# Substitutions in a minibinder against Fusarium Kelch-like protein 8

Target, Kelch-like protein 8 from Fusarium (possibly a single domain of it): MDPKPIEAFGASLQGYYNNKCLSDVVIRCNGQEFAVHSLVLFCHSDYFKKQLTETWKESADKIIEITDFDTNIVEAMLRFIYSFDCDVRPNTPPLIFHAKVYQIGDKYGIETLKKQASNKVERIVNEAEVATKYVSDLVDAITVMYTTTPPGDRGLRDIVV

Starting minibinder: ESFLEAFERIMDLFEEDIKEYGKKKAIVDMEEAKKEYEELLKKYESDPEKQKEAKEFWERLVKRFEENGGEYILKKLFKIFRLYFENN

Structure prediction before any mutation:
Amino acid sequence: MDPKPIEAFGASLQGYYNNKCLSDVVIRCNGQEFAVHSLVLFCHSDYFKKQLTETWKESADKIIEITDFDTNIVEAMLRFIYSFDCDVRPNTPPLIFHAKVYQIGDKYGIETLKKQASNKVERIVNEAEVATKYVSDLVDAITVMYTTTPPGDRGLRDIVV
Amino acid sequence: ESFLEAFERIMDLFEEDIKEYGKKKAIVDMEEAKKEYEELLKKYESDPEKQKEAKEFWERLVKRFEENGGEYILKKLFKIFRLYFENN
């Protein structure tokens, strides 16, 4: 089946992840740097659009420091922005990971990222064979979900309650 | 922190959430839960420590169910508790 034009564009976009070619923004987290493209950020996030246009006035550097998330969470967001998916890194508890991916998606207003994270949480919690492997981290993951969302945000809470 | 103490904290979080937002997504059928509990006790009838642990969990579950007027959402927690219990 021939790829649709949008899927072909997406496949081409993946090659620009952390690629300095035409990059005009650096995201820095815990000393690690990611080459990023402002247009791609703007397509996903009004937060980044506002942040970059408000600091773009005169001689502001195009560096975004992210200090409230671990690097693996920032990387997951950026991989999603360029590839529309991200995998759990090895040795990372997946429930906590996806709860924090949901949180970074909420901070930057990336609704599709929040939906992907919640779908992955739902799969883990509802599938017995997968849940057995990660049950020891469940309390911490639920605590993260309940301390990082307001009570009206039901995207994660309705899955686990 | 013991596993049962951790579940108590989760139960507290869920009860506060239900109180504020009234979610009824997954309500434990107490008759079904009781059937599963009795099956668990029978499966481990020759293991006194497993019997004690299961009974403690059941007693805490029933107490919270009664305190919440029979509107308690424990379906996923009981399933996860059983998986943890049988694999640890």

Every structure and binding outcome here was computed, and none was measured.

## F14K

F14K likely made the binder looser than the starting design, which served as the baseline. Binder F14, in helix 1, had nestled among target I142, Y146, V160 and V161. With lysine there, the binder could not be placed reliably on the target. Putting a charge into such a hydrophobic patch was the probable cause, and F14 stayed.

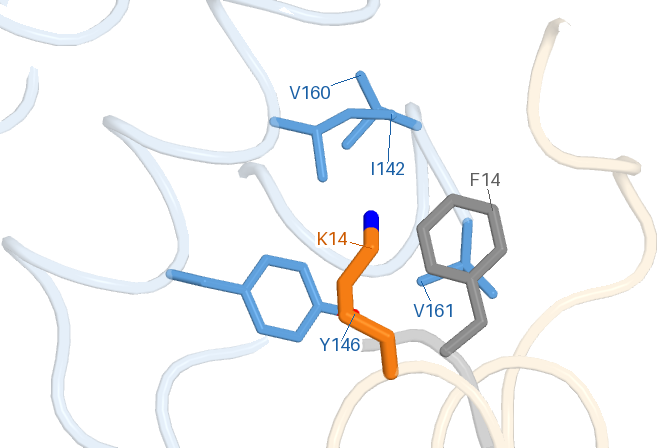
F14K beside target I142, Y146, V160 and V161, with the old side chain in gray, the new one in orange and target residues in blue. The close-ups each come from a single predicted structure, whose polar contacts are dashed; the description keeps to bonds found in a majority of the models.

## E20Q

According to the prediction, the E20Q candidate bound about as well as the baseline. Glutamate and glutamine alike only grazed target P151 from helix 1, so the charge seemed to matter little. A salt bridge between binder K23 and target D158 disappeared at no evident cost. The substitution was not kept.

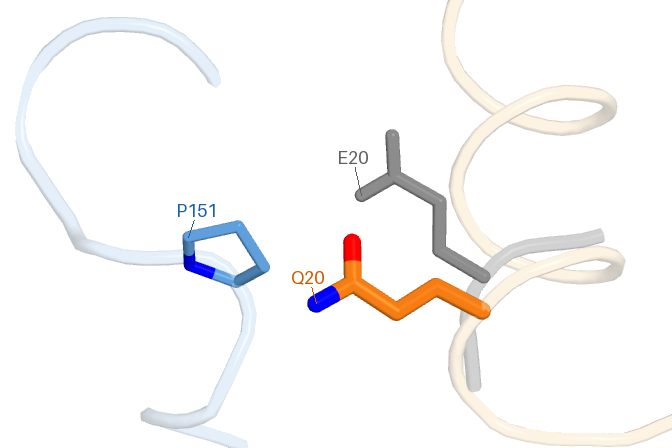
E20Q beside target P151.

## L13Y

With L13Y, predicted binding came out stronger than for the baseline. The helix 1 leucine had rested against target Y146, and tyrosine held that contact while also reaching target T143. The larger ring plausibly covered more of the target helix. The gain came despite losing the salt bridge from binder K23 to target D158, and L13Y became the baseline.

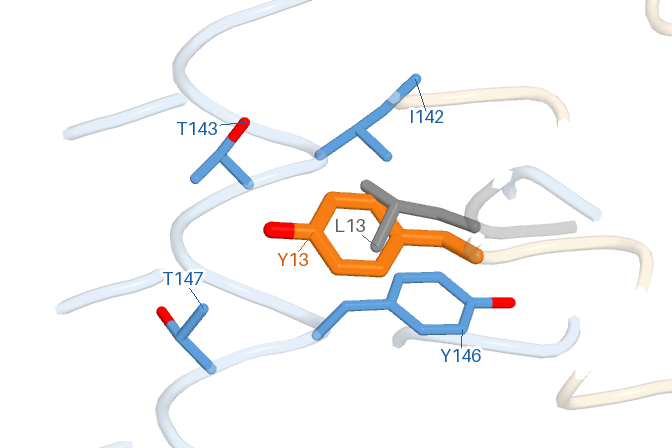
L13Y with target I142, T143, Y146 and T147.

## A6M

The A6M candidate was essentially no different from the baseline in modelled binding. Methionine turned a glancing contact between helix 1 and target V139 into fuller packing, while binder K76 lost its hydrogen bond to the backbone of target I159. The changes may have cancelled, or neither may have mattered much. Alanine stayed.

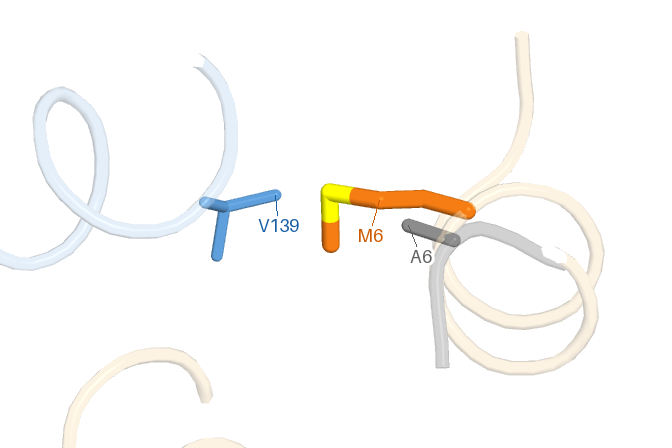
A6M beside target V139.

## I10V

What I10V did to predicted binding, relative to the baseline, was essentially nothing. Valine is a carbon shorter than isoleucine, yet it still met target V139 and I142 from helix 1. Either branched hydrophobic side chain apparently sufficed, and the baseline kept isoleucine.

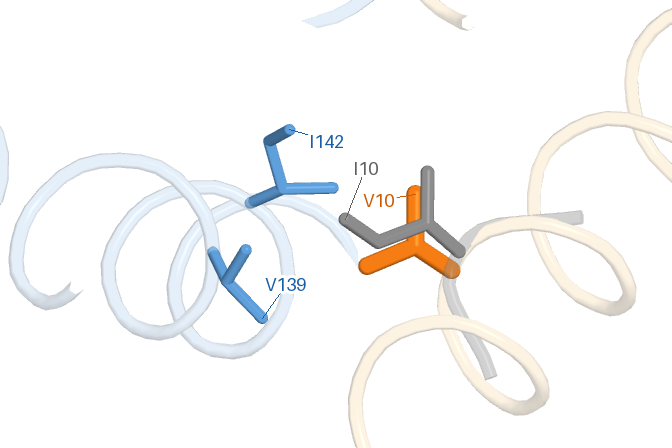
I10V with target V139 and I142.

## Y13Q

Y13Q was predicted to make the binder looser than the baseline. Glutamine still lay against target Y146 but gave up tyrosine's contact with target T143. Leucine had also missed that threonine and also trailed tyrosine, which supported the idea that this position benefited from a ring spanning both residues. Binder Y13 was retained.

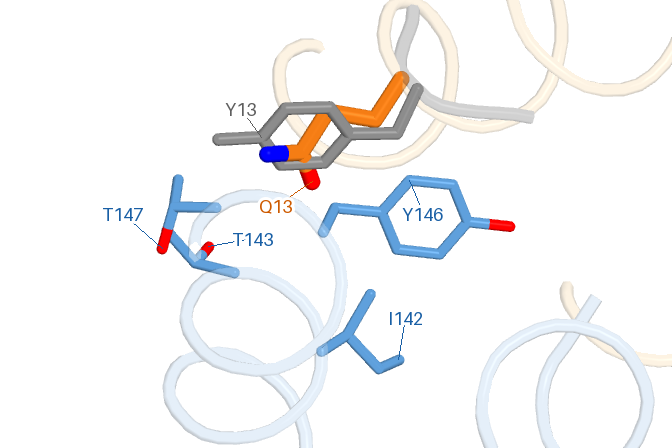
Y13Q with target I142, T143, Y146 and T147.

## N87Q

According to the prediction, the N87Q candidate bound much as the baseline did. Asparagine, in a loop at the binder's C-terminal end, had brushed target T132. The longer glutamine brushed target V135 too, but such light contacts probably contributed little. The baseline did not change.

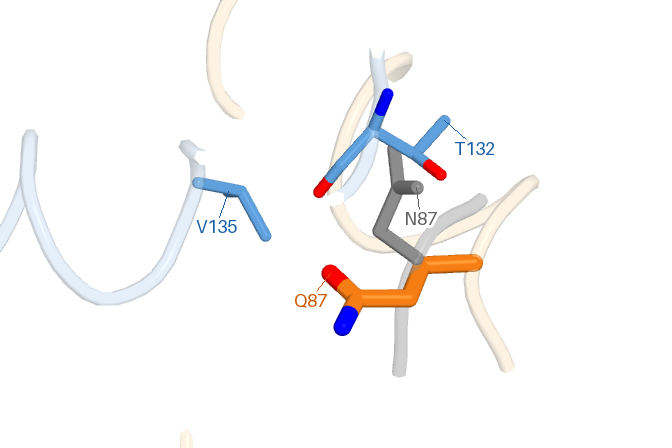
N87Q with target T132 and V135.

## R9W

With R9W, computed binding came out far weaker than for the baseline. Binder R9 had made a hydrogen bond from helix 1 to target T143, and the tryptophan candidate gave no trustworthy bound structure. The lost bond may have mattered, or the rigid indole may not have fitted where flexible arginine had. The two explanations could not be separated, and R9 stayed.

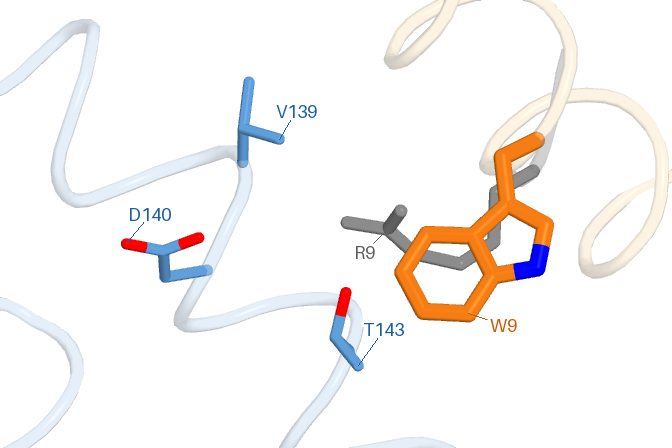
R9W with target V139, D140 and T143.

## K25V

The K25V candidate was a stronger predicted binder than the baseline, in which this loop lysine had no consistent partner on the target. Valine settled against target V161, and nearby binder K23 came to rest on target D158. A compact hydrophobic side chain probably suited the target's valine better than a long, charged one. The baseline became L13Y+K25V.

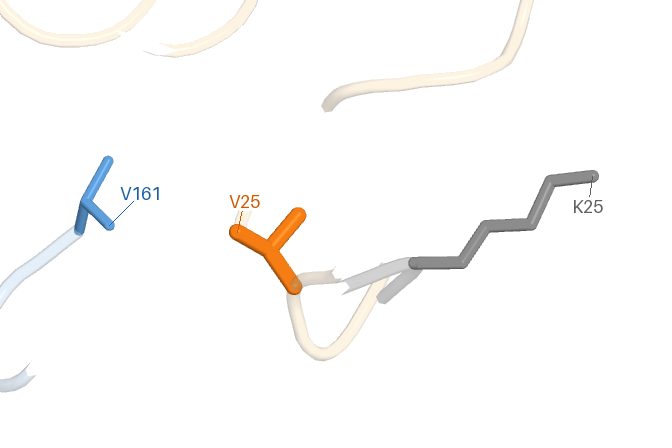
K25V beside target V161, with the old binder laid onto the new pose.

## L83D

What L83D did to predicted binding was reduce it sharply from the baseline. Leucine in binder helix 4 had leaned on target V135, and aspartate remained against it. Binder I18 lost contact with target V161, while binder I73 gained it and binder K76 formed hydrogen bonds to the backbones of target V160 and V161. The new contacts did not compensate, perhaps because pulling a carboxylate out of water to face a valine is costly. Leucine stayed.

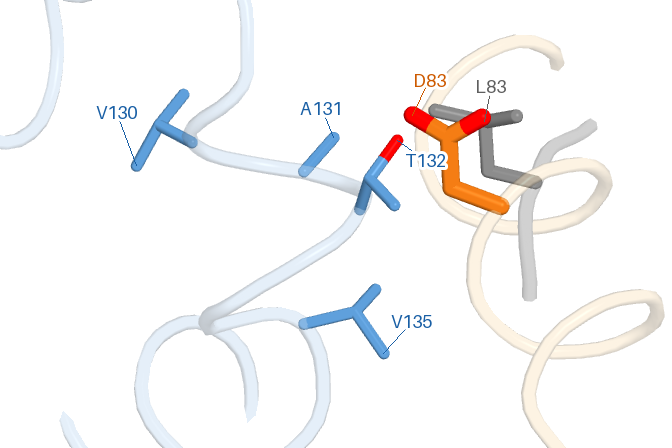
L83D with target V130, A131, T132 and V135.

## L83Y

L83Y made the modelled binder looser than the baseline. Tyrosine preserved the contact with target V135 and extended to target T132, but binder N87 lost its contact with that threonine, and binder K23 came away from target D158. The bulky ring may have disturbed the local fit. Alongside the aspartate result, this suggested a site suited to a medium-sized nonpolar side chain, and binder L83 was kept.

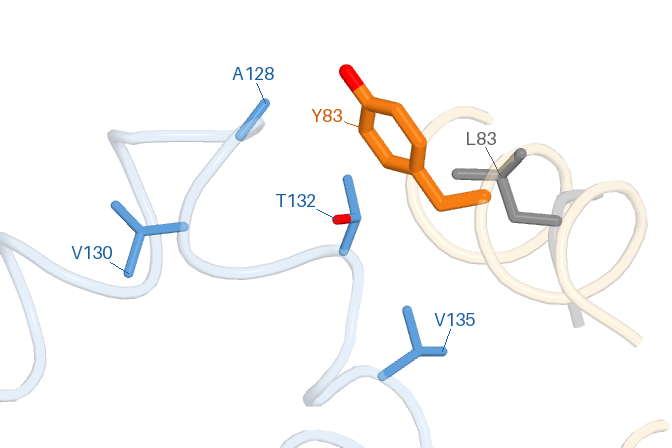
L83Y with target A128, V130, T132 and V135.

## D17H

According to the prediction, the D17H candidate bound far worse than the baseline. Binder D17, in helix 1, had formed salt bridges with target R154 and R157, and had both touched and hydrogen-bonded to target Y146. With histidine, no dependable binding arrangement emerged. A larger, mostly neutral ring presumably could not replace a carboxylate beside those arginines. Aspartate was retained.

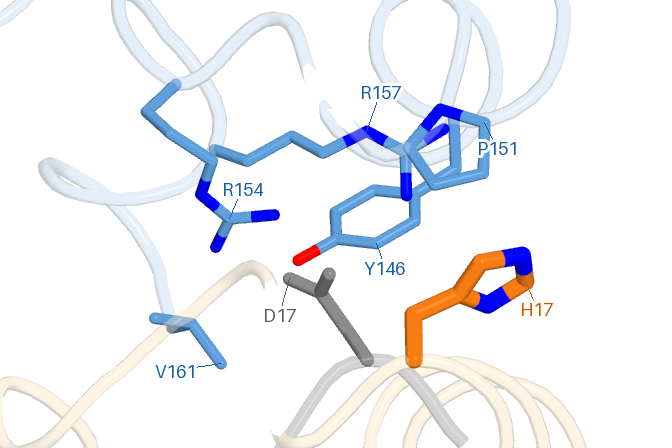
D17H laid onto the earlier design's pose, with target Y146, P151, R154, R157 and V161.

## K76M

With K76M, predicted binding came out far stronger than for the baseline. The helix 4 lysine had offered a hydrogen bond to the backbone of target I159. Methionine instead tucked in among target V125, L138, I142 and V160, where a flexible, uncharged side chain probably filled a hydrophobic pocket that lysine had served poorly.

Elsewhere, binder A26 gained a backbone-to-backbone hydrogen bond with target V161, which may also have helped, while binder K23 lost its contact with target D158. The baseline became L13Y+K25V+K76M.

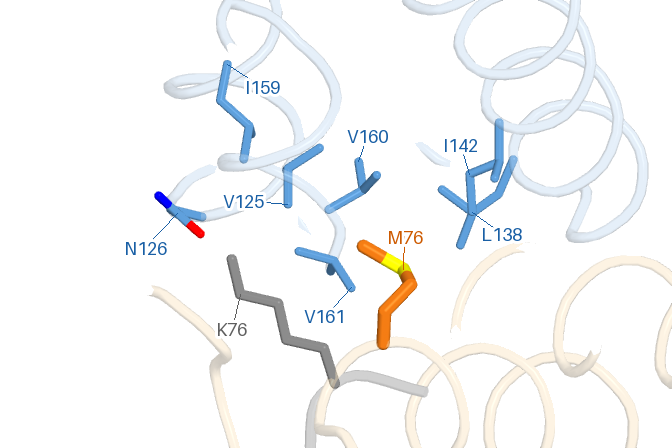
K76M with target V125, N126, L138, I142, I159, V160 and V161.

## Y21F

The Y21F candidate was a weaker predicted binder than the baseline. Phenylalanine lay against target P151, G152 and R154 just as the helix 1 tyrosine had, so the local contacts did not explain the drop. The backbone hydrogen bond between binder A26 and target V161 was lost, hinting at a shift in the neighboring binder loop. Tyrosine stayed.

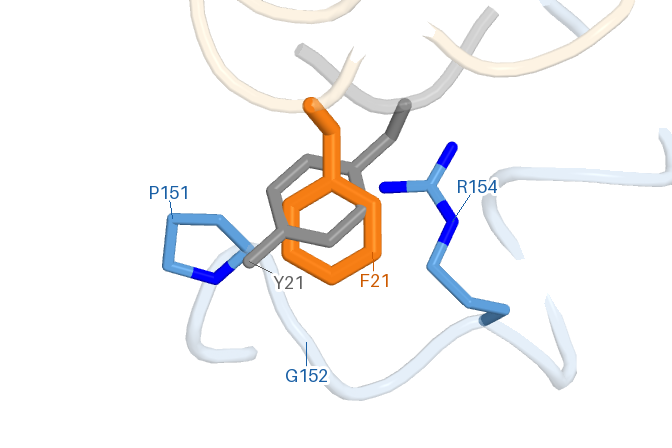
Y21F with target P151, G152 and R154.

## Y21E

Relative to the baseline, Y21E did essentially nothing to computed binding. Glutamate kept only the contact with target P151, letting go of target G152 and R154. Farther off, binder L83 reached target T132, and binder N87 hydrogen-bonded to that residue's backbone. Either these gains offset the loss or the ring had contributed little. The substitution was not carried forward.

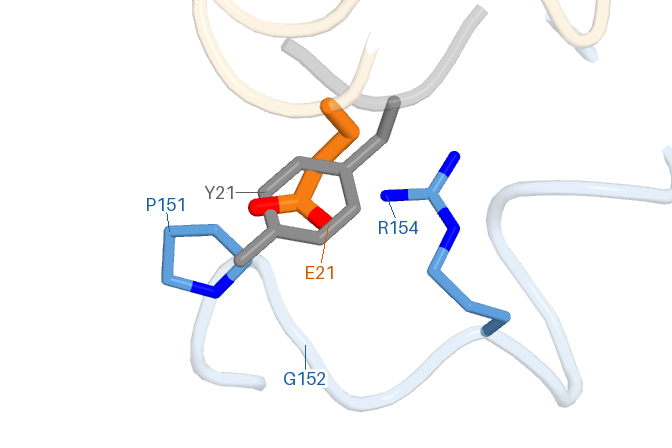
Y21E with target P151, G152 and R154.

## Y21V

Y21V was predicted to leave the binder neither tighter nor looser than the baseline. Valine also contacted only target P151, this time without gains elsewhere, so neither tyrosine's ring nor its hydroxyl appeared essential. Unlike phenylalanine, both valine and glutamate preserved the bond from binder A26 to target V161, which may explain why they were tolerated. The baseline kept Y21.

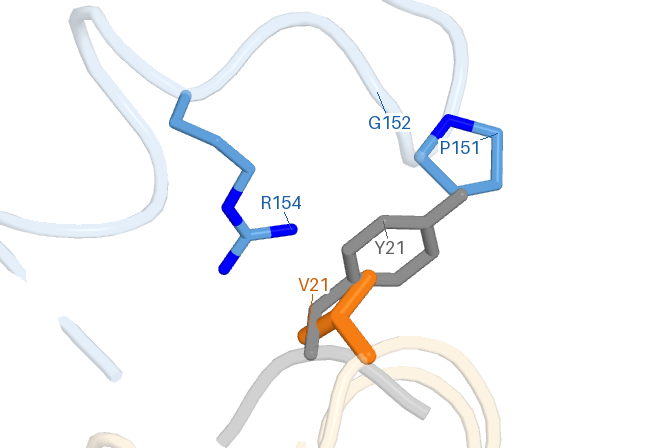
Y21V with target P151, G152 and R154.

## Y84F

According to the prediction, the Y84F candidate bound far worse than the baseline. Tyrosine in binder helix 4 had sat against target V135, whereas phenylalanine only skimmed it, and the backbone bond between binder A26 and target V161 vanished. Removing the hydroxyl may have altered how the binder was seated, although it had shown no hydrogen bond to the target, and the contacts did not fully explain so large a loss. Tyrosine was retained.

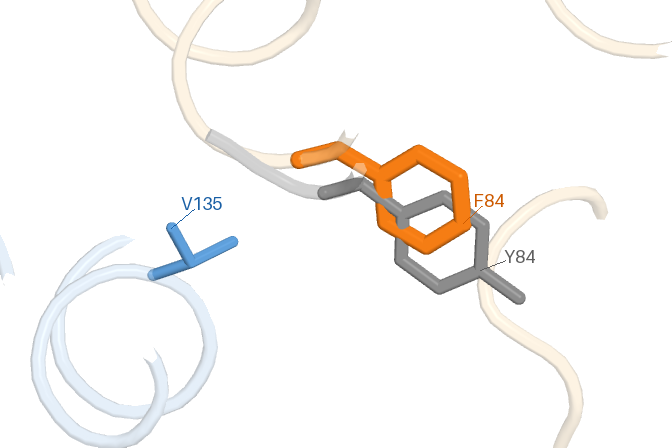
Y84F beside target V135.

## L13Y+K25V+K76M and what the predictions favored

The best design in the series was L13Y+K25V+K76M, which had a confidently modelled interface and was predicted to bind far better than the start.

Final sequence: ESFLEAFERIMDYFEEDIKEYGKKVAIVDMEEAKKEYEELLKKYESDPEKQKEAKEFWERLVKRFEENGGEYILKMLFKIFRLYFENN

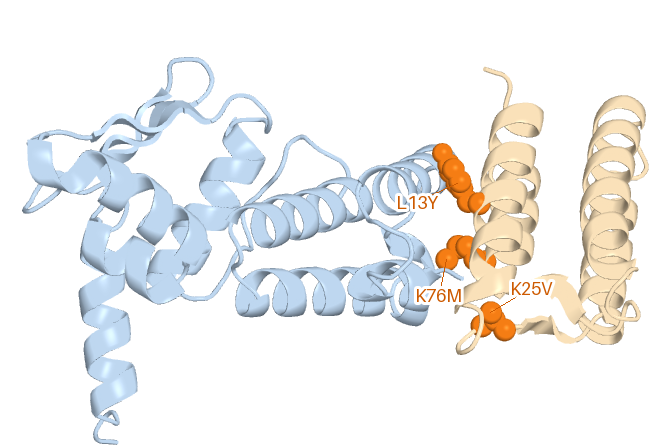
The whole final complex, with the target in pale blue, the binder in pale orange and the side chains that differ from the start as orange spheres.

On binder helix 1, the predictions favored a hydrophobic ring at position 14 against target I142, Y146, V160 and V161, and an aspartate at 17 facing target R154 and R157. They also favored tyrosine at 13 spanning target T143 and Y146, and arginine at 9 hydrogen-bonded to target T143. Binder position 10 accepted isoleucine or valine.

In the binder's loop and helix 4, they favored nonpolar side chains over lysine where the target was hydrophobic: valine at 25 against target V161 and, above all, methionine at 76 among target V125, L138, I142 and V160. Leucine at 83 and tyrosine at 84 were the preferred partners for target V135. Binder positions 6, 20 and 87 were indifferent to the substitutions tried, and 21 tolerated glutamate or valine.

The binder changes the predictions disfavored were lysine at 14, aspartate or tyrosine at 83, tryptophan at 9, histidine in place of the acid at 17, and phenylalanine at 21 or 84. Both phenylalanine substitutions looked conservative, yet each came with the loss of the modelled backbone hydrogen bond from binder A26 to target V161, a contact that appeared worth preserving.